Editing a minibinder against dihydroneopterin aldolase

The target was dihydroneopterin aldolase, an enzyme of folate biosynthesis.

Target sequence: MADRILVHRLAVFARHGVLPEEERLGQRFYISLECRLDLAPAGRSDDVAATVSYADLAEIALDIATNRRFALIEALAEAIAETCLARFPRIETIAVRIDKPSAPIPAVLDYAAIEIVRGRSDSVATTETR

Starting 72-residue minibinder: GKKYQTDEQLRKRVINVLKSAGLDQDADEEDIQYLMKRIRDIHEQGVFESAEEAVKHLAKEQFGIEEIPEDQ

The site comprised two main stretches of the target. One ran from F13 to R28 and included a helix bearing E21, R24 and L25; the other was a loop from P101 to Y111. Each step applied edits to the template, meaning the best design so far. All structures and outcomes were computed predictions, not laboratory measurements.

Step 1. D28→N + E30→I + D31→G removed three acidic binder residues. D28 and D31 had formed salt bridges with target R24, D31 also touched target L25, and E30 lay near target E21. The variant was predicted to bind far worse. It could not be placed reliably on the target. Lost charge pairing and a helix-weakening glycine were plausible causes.

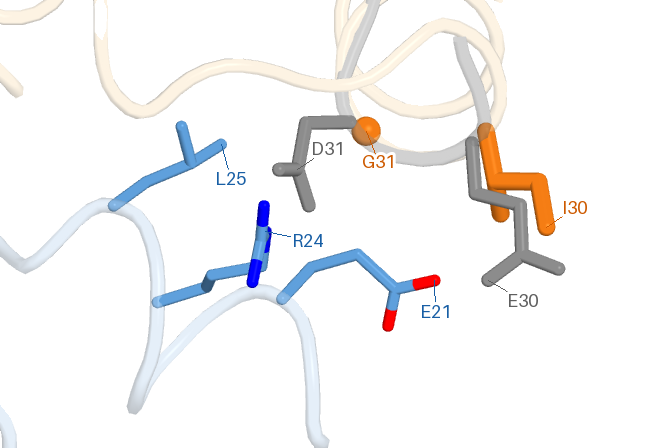
D31→G and E30→I overlaid on the template's pose near target E21, R24 and L25, with old side chains gray, new ones orange and target residues blue. In every panel, a dashed line is a polar contact in that particular model; the text goes by what most predictions agree on, which may be fewer bonds.

Step 2. D31→Y + K60→L + E61→D altered the binder's second and third helices. D31 had paired with target R24, K60 had grazed target R28, and E61 had contacted target P101 and S102. The edits seemed to diminish predicted affinity. Y31 lay against target E21, R24 and L25, D61 stayed by P101 and S102, and L60 made no lasting contact. The ring's packing may not have repaid the lost salt bridge.

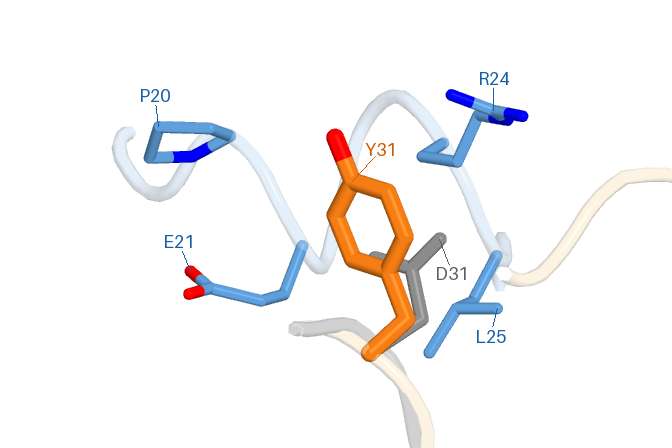
D31→Y with target P20, E21, R24 and L25.

Step 3. L23→Q + R38→S replaced a loop leucine resting on target L25 and a second-helix arginine hydrogen-bonded to the backbone of target S102 and A103. The computed verdict was weaker binding. Q23 kept the L25 contact and added a hydrogen bond, whereas S38 lost hold of the target, making the missing arginine the likelier cause.

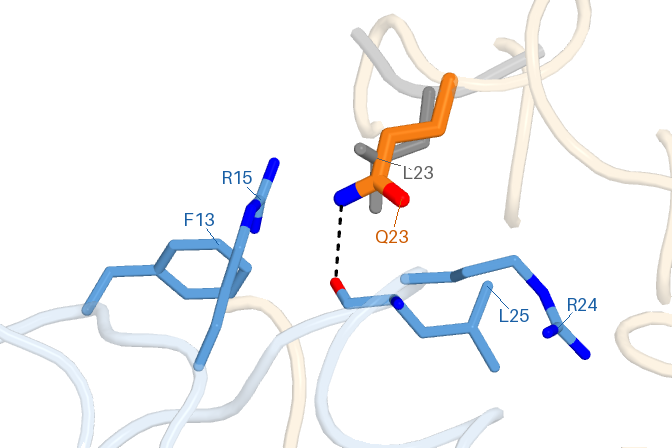
L23→Q with target F13, R15, R24 and L25.

Step 4. Q62→E + F63→I changed the third helix, where Q62 had hydrogen-bonded to target G26, R28 and S102, and F63 had leaned on target F13. In the prediction, the pair appeared to compromise binding severely. No dependable binding geometry emerged. Glutamate's side chain cannot donate hydrogen bonds and isoleucine lacks an aromatic face; either could have mattered.

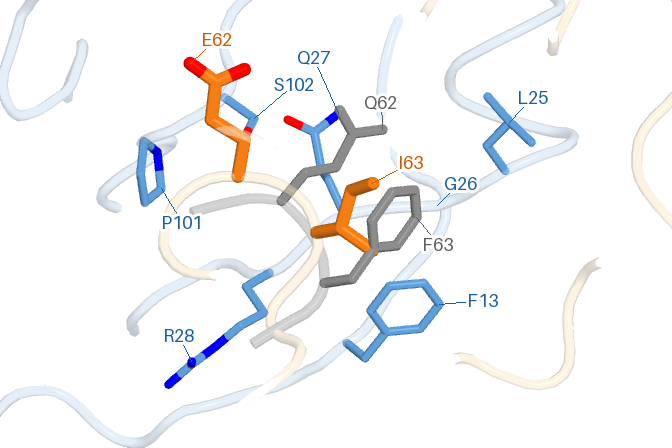
Q62→E and F63→I overlaid on the template's pose near target F13, G26, R28 and S102.

Step 5. L23→M + E61→K replaced residues touching target L25 and target P101 and S102, respectively. The variant was predicted to bind far better and became the template. K61 formed a salt bridge with target D110 and a hydrogen bond to its backbone, while M23 additionally reached target F13. The side chains of binder R38 and Q62 gained hydrogen bonds to target S102. Charge complementarity with D110 was a likely contributor, although neither edit was tested alone.

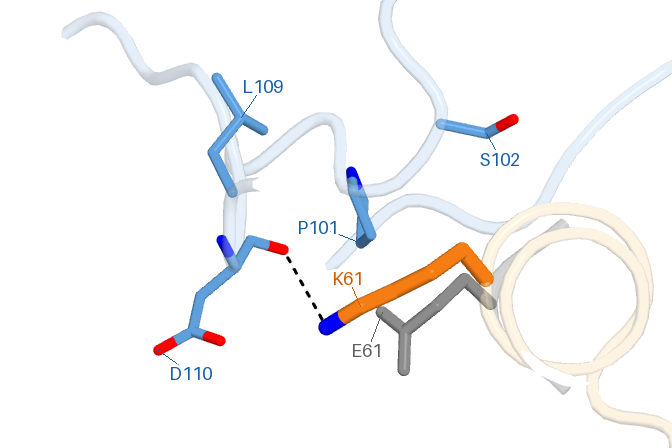
E61→K with target P101, S102, L109 and D110.

Step 6. D28→E + Y34→E changed a loop residue now only brushing target R24 and a second-helix tyrosine covering target L19, E21 and L25. The edits seemed to diminish modelled affinity sharply. E28 touched R24, but E34 lost the leucine contacts and put negative charge beside E21. Repulsion and lost nonpolar packing probably both contributed, and contacts with target P104, P106 and A107 also dropped away.

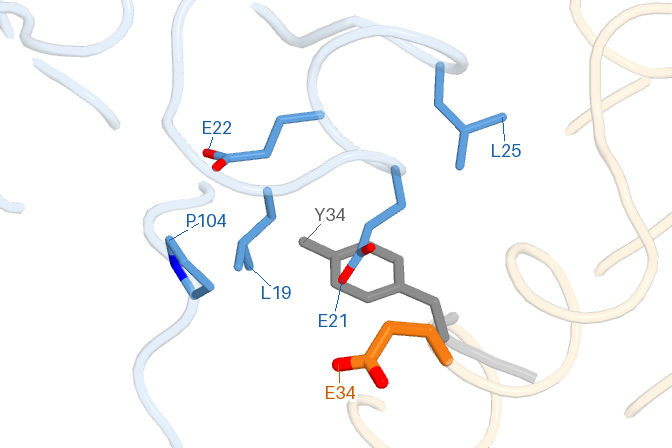
Y34→E with target L19, E21, E22, L25 and P104.

Step 7. V47→F + H57→L replaced a loop valine against target V108 and a third-helix histidine grazing target V108 and L109. The computed verdict was no clear difference, and the template was retained. Neither new residue held a contact, and binder Q45 and F48 also left V108. That patch may have been forgiving, or new contacts with target P104 and L109 compensated.

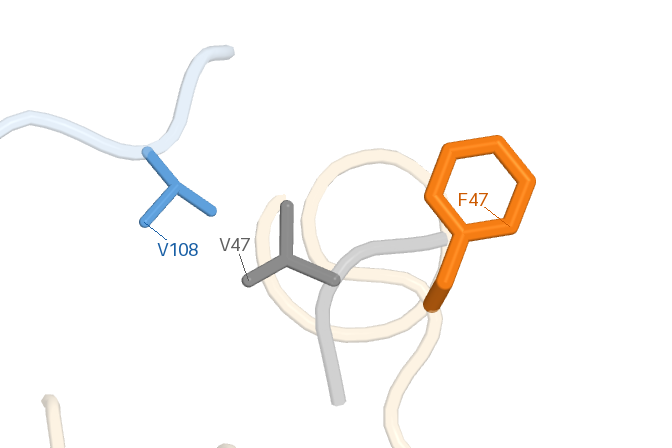
V47→F with target V108.

Step 8. V47→I + Q62→N enlarged the residue on target V108 and shortened the one bonded to target G26, R28 and S102. In the prediction, the pair appeared neutral, and it was not kept. Both residues reproduced the earlier contacts, suggesting that a shorter amide could serve at position 62.

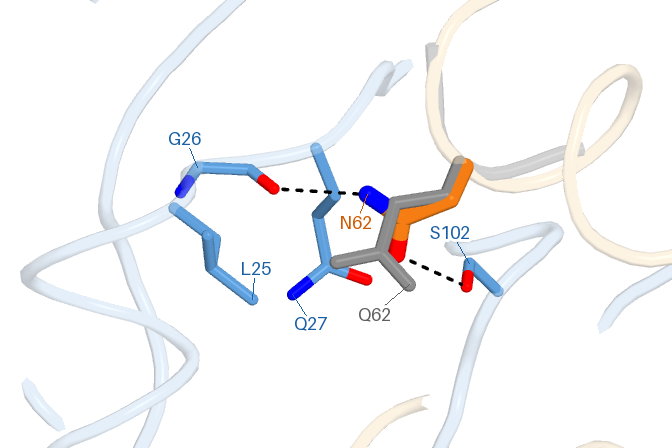
Q62→N with target L25, G26, Q27 and S102.

Step 9. R38→A + K61→F replaced the arginine contacting target S102, A103 and P104 and the lysine paired with target D110. The variant was expected to bind far worse. Its position on the target was uncertain, probably because neither new side chain could supply the polar bonds to the target loop.

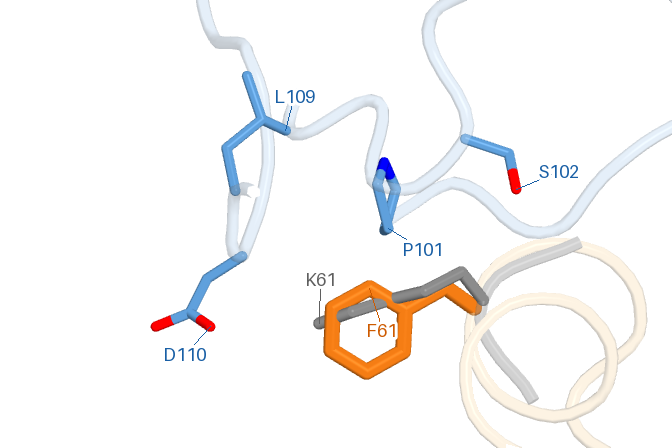
K61→F with target P101, S102, L109 and D110.

Step 10. Q5→F + D26→I + D31→I changed two loop residues without lasting contacts and an aspartate paired with target R24. The edits seemed to enhance predicted affinity and were carried forward. I26 and I31 both lay against target L25, with I31 also touching R24, while F5 stayed outside the interface. Nonpolar cover around L25 plausibly outweighed the lost salt bridge.

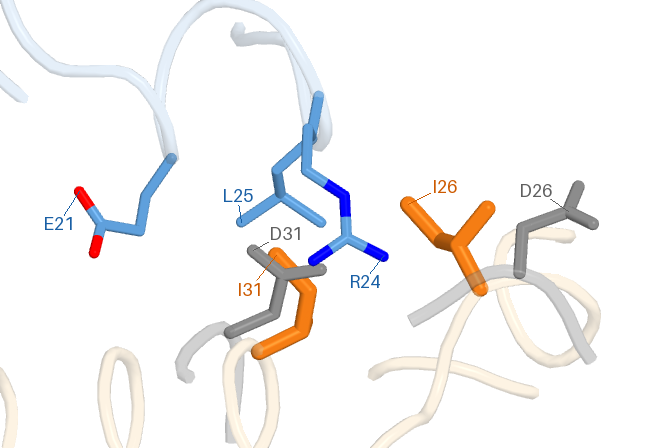
D31→I and D26→I with target E21, R24 and L25.

Step 11. R38→W + Q45→F + K61→R altered three contacts with the target loop: R38 with S102 to P104, Q45 with P106 to V108, and K61 chiefly with D110. The computed verdict was much weaker binding. W38 packed without hydrogen bonds, F45 only grazed P106, and R61 lacked the D110 salt bridge. Bulk apparently could not replace these polar interactions.

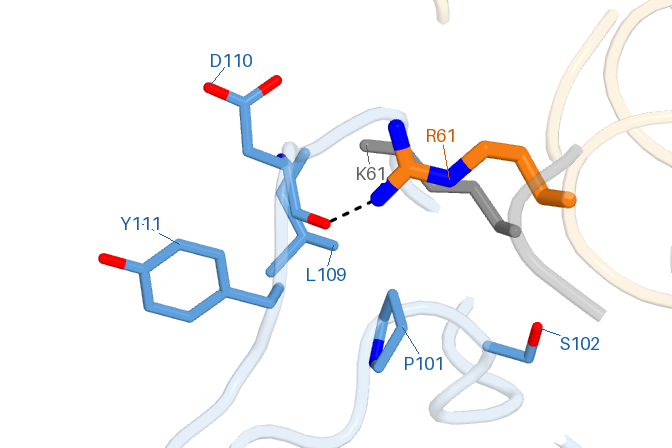
K61→R with target P101, S102, L109, D110 and Y111.

Step 12. R38→Q + L58→A shortened the arginine bonded to target S102 and A103 and a third-helix leucine skimming S102. In the prediction, the pair appeared to compromise binding. Q38 kept only the contact with target P104, and binder K61 lost its salt bridge. Glutamine was probably too short to reproduce arginine's hydrogen bonds.

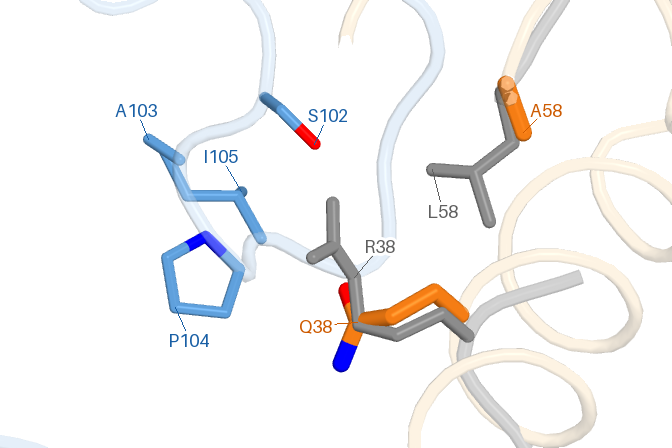
R38→Q and L58→A with target S102, A103, P104 and I105.

Step 13. D28→E + L35→M + F63→Y changed residues contacting, in order, target R24, L25, and both F13 and L25. The variant was predicted to bind about equally and was not adopted. E28 kept the salt bridge, M35 stayed on L25, and Y63 retained F13 while hydrogen-bonding to the L25 backbone. Similar chemistry seemingly preserved each role.

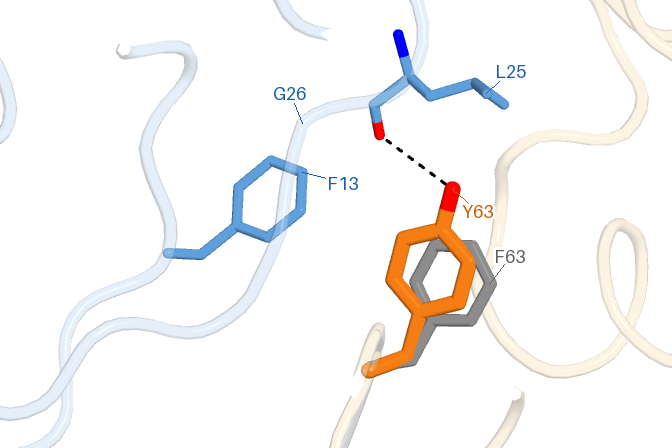
F63→Y with target F13, L25 and G26.

Step 14. M23→L + L58→F replaced a methionine on target F13 and a leucine at the edge of target S102. The edits seemed to enhance modelled affinity and entered the template. The restored L23 met target L25, while F58 still only skimmed S102. Binder I26, K61 and Q62 gained contacts with target R24, L109 and Q27, respectively. The binder may have seated better, but the contacts did not show which edit helped.

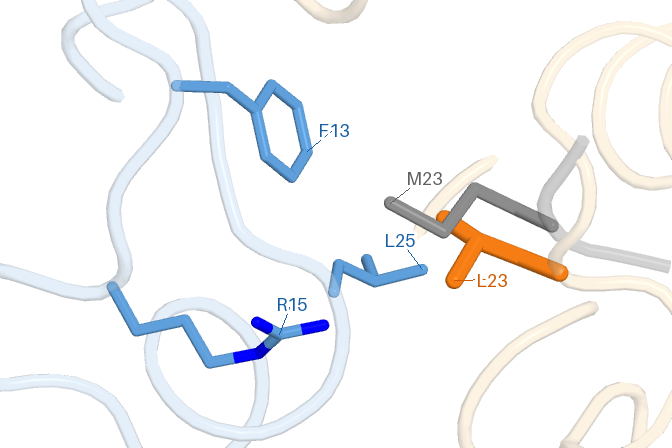
M23→L with target F13, R15 and L25.

Step 15. V47→M + Q62→W replaced the valine on target V108 and the glutamine bonded to target G26, R28 and S102. The computed verdict was far weaker binding. Most contacts survived, although W62 bonded to S102 through its backbone instead of its side chain, and binder R38 lost a hydrogen bond to S102. Crowding was possible, but these shifts hardly explained so large a loss.

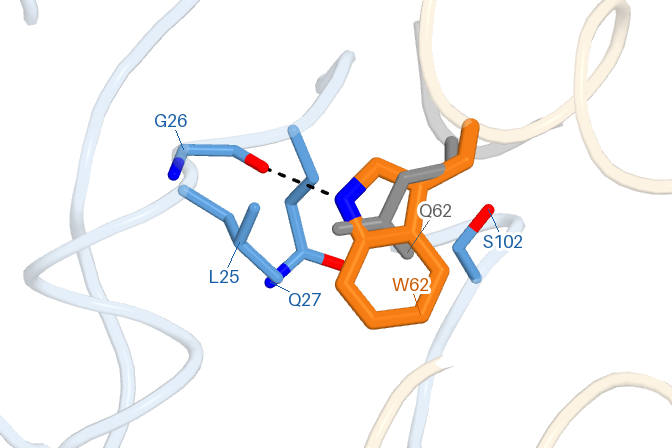
Q62→W with target L25, G26, Q27 and S102.

Step 16. L18→M + R38→Y changed a first-helix leucine grazing target L25 and the arginine spanning target S102 to P104. In the prediction, the pair appeared to compromise binding greatly. M18 remained marginal. Y38 still bonded to the S102 and A103 backbone but lost the S102 side chain and P104, suggesting that backbone bonds alone could not replace arginine's fit and charge.

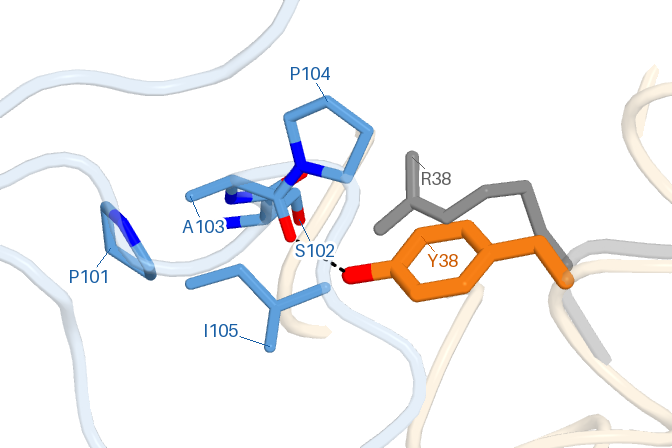
R38→Y with target P101, S102, A103, P104 and I105.

Step 17. L23→F + L35→F + F58→M replaced two leucines on target L25 and a phenylalanine skimming target S102. The variant was predicted to bind far worse. F23 kept L25, F35 scarcely reached it, and M58 stayed peripheral, while binder I26 lost target R24 and L25. The larger rings may have disrupted the aliphatic cluster.

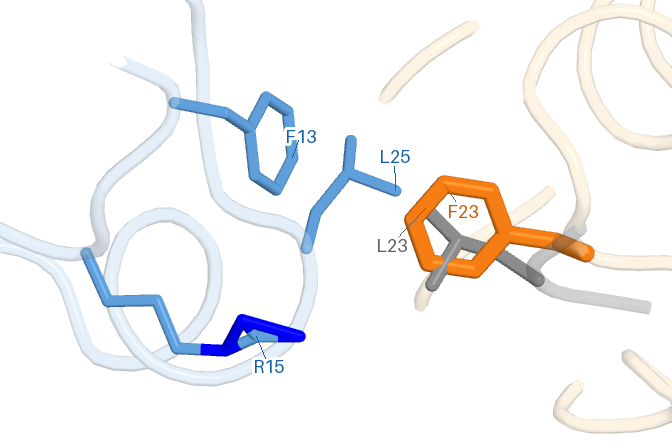
L23→F with target F13, R15 and L25.

Step 18. L35→S + K61→M + Q62→M changed a leucine on target L25, the lysine bonded to the backbone of target L109 and D110, and the glutamine bonded to target G26, R28 and S102. The edits seemed to diminish predicted affinity steeply. S35 hardly met L25, and both methionines packed against S102 without side-chain hydrogen bonds. Lost polar bonds and thinner cover of L25 were both likely costs.

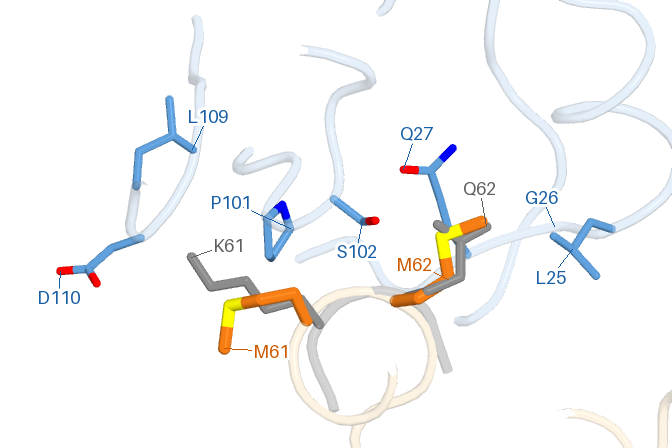
Q62→M and K61→M with target G26, S102, L109 and D110.

The best design came from step 14 and was predicted to bind far better than the start, with a confidently modelled interface. Its net edits were Q5→F + D26→I + D31→I + L58→F + E61→K.

Final sequence: GKKYFTDEQLRKRVINVLKSAGLDQIADEEIIQYLMKRIRDIHEQGVFESAEEAVKHFAKKQFGIEEIPEDQ

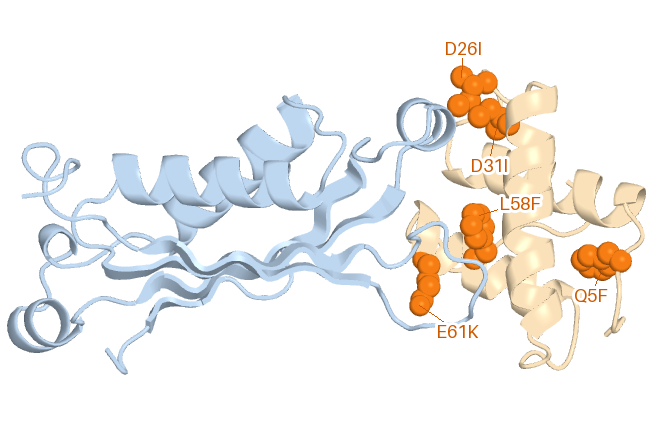
The final complex, with the target pale blue, the binder pale orange and side chains differing from the start as orange spheres.

At the target helix, the predictions favored nonpolar cover of L25 by binder L23, I26, I31, Y34 and L35, with an acidic binder residue at 28 pairing with target R24. Along the target loop they favored hydrogen-bond donors: arginine at 38 for S102 and A103, lysine at 61 for L109 and D110, and glutamine or asparagine at 62 to link S102 with G26. Phenylalanine or tyrosine at binder position 63 suited target F13, while position 47, beside target V108, appeared more tolerant.

Because edits came in groups, these preferences remained inferences. The predictions disfavored every variant that replaced binder R38, as well as those with an acid at 34, serine at 35, phenylalanines at 23 and 35, a nonpolar residue at 61, or a non-amide side chain at 62.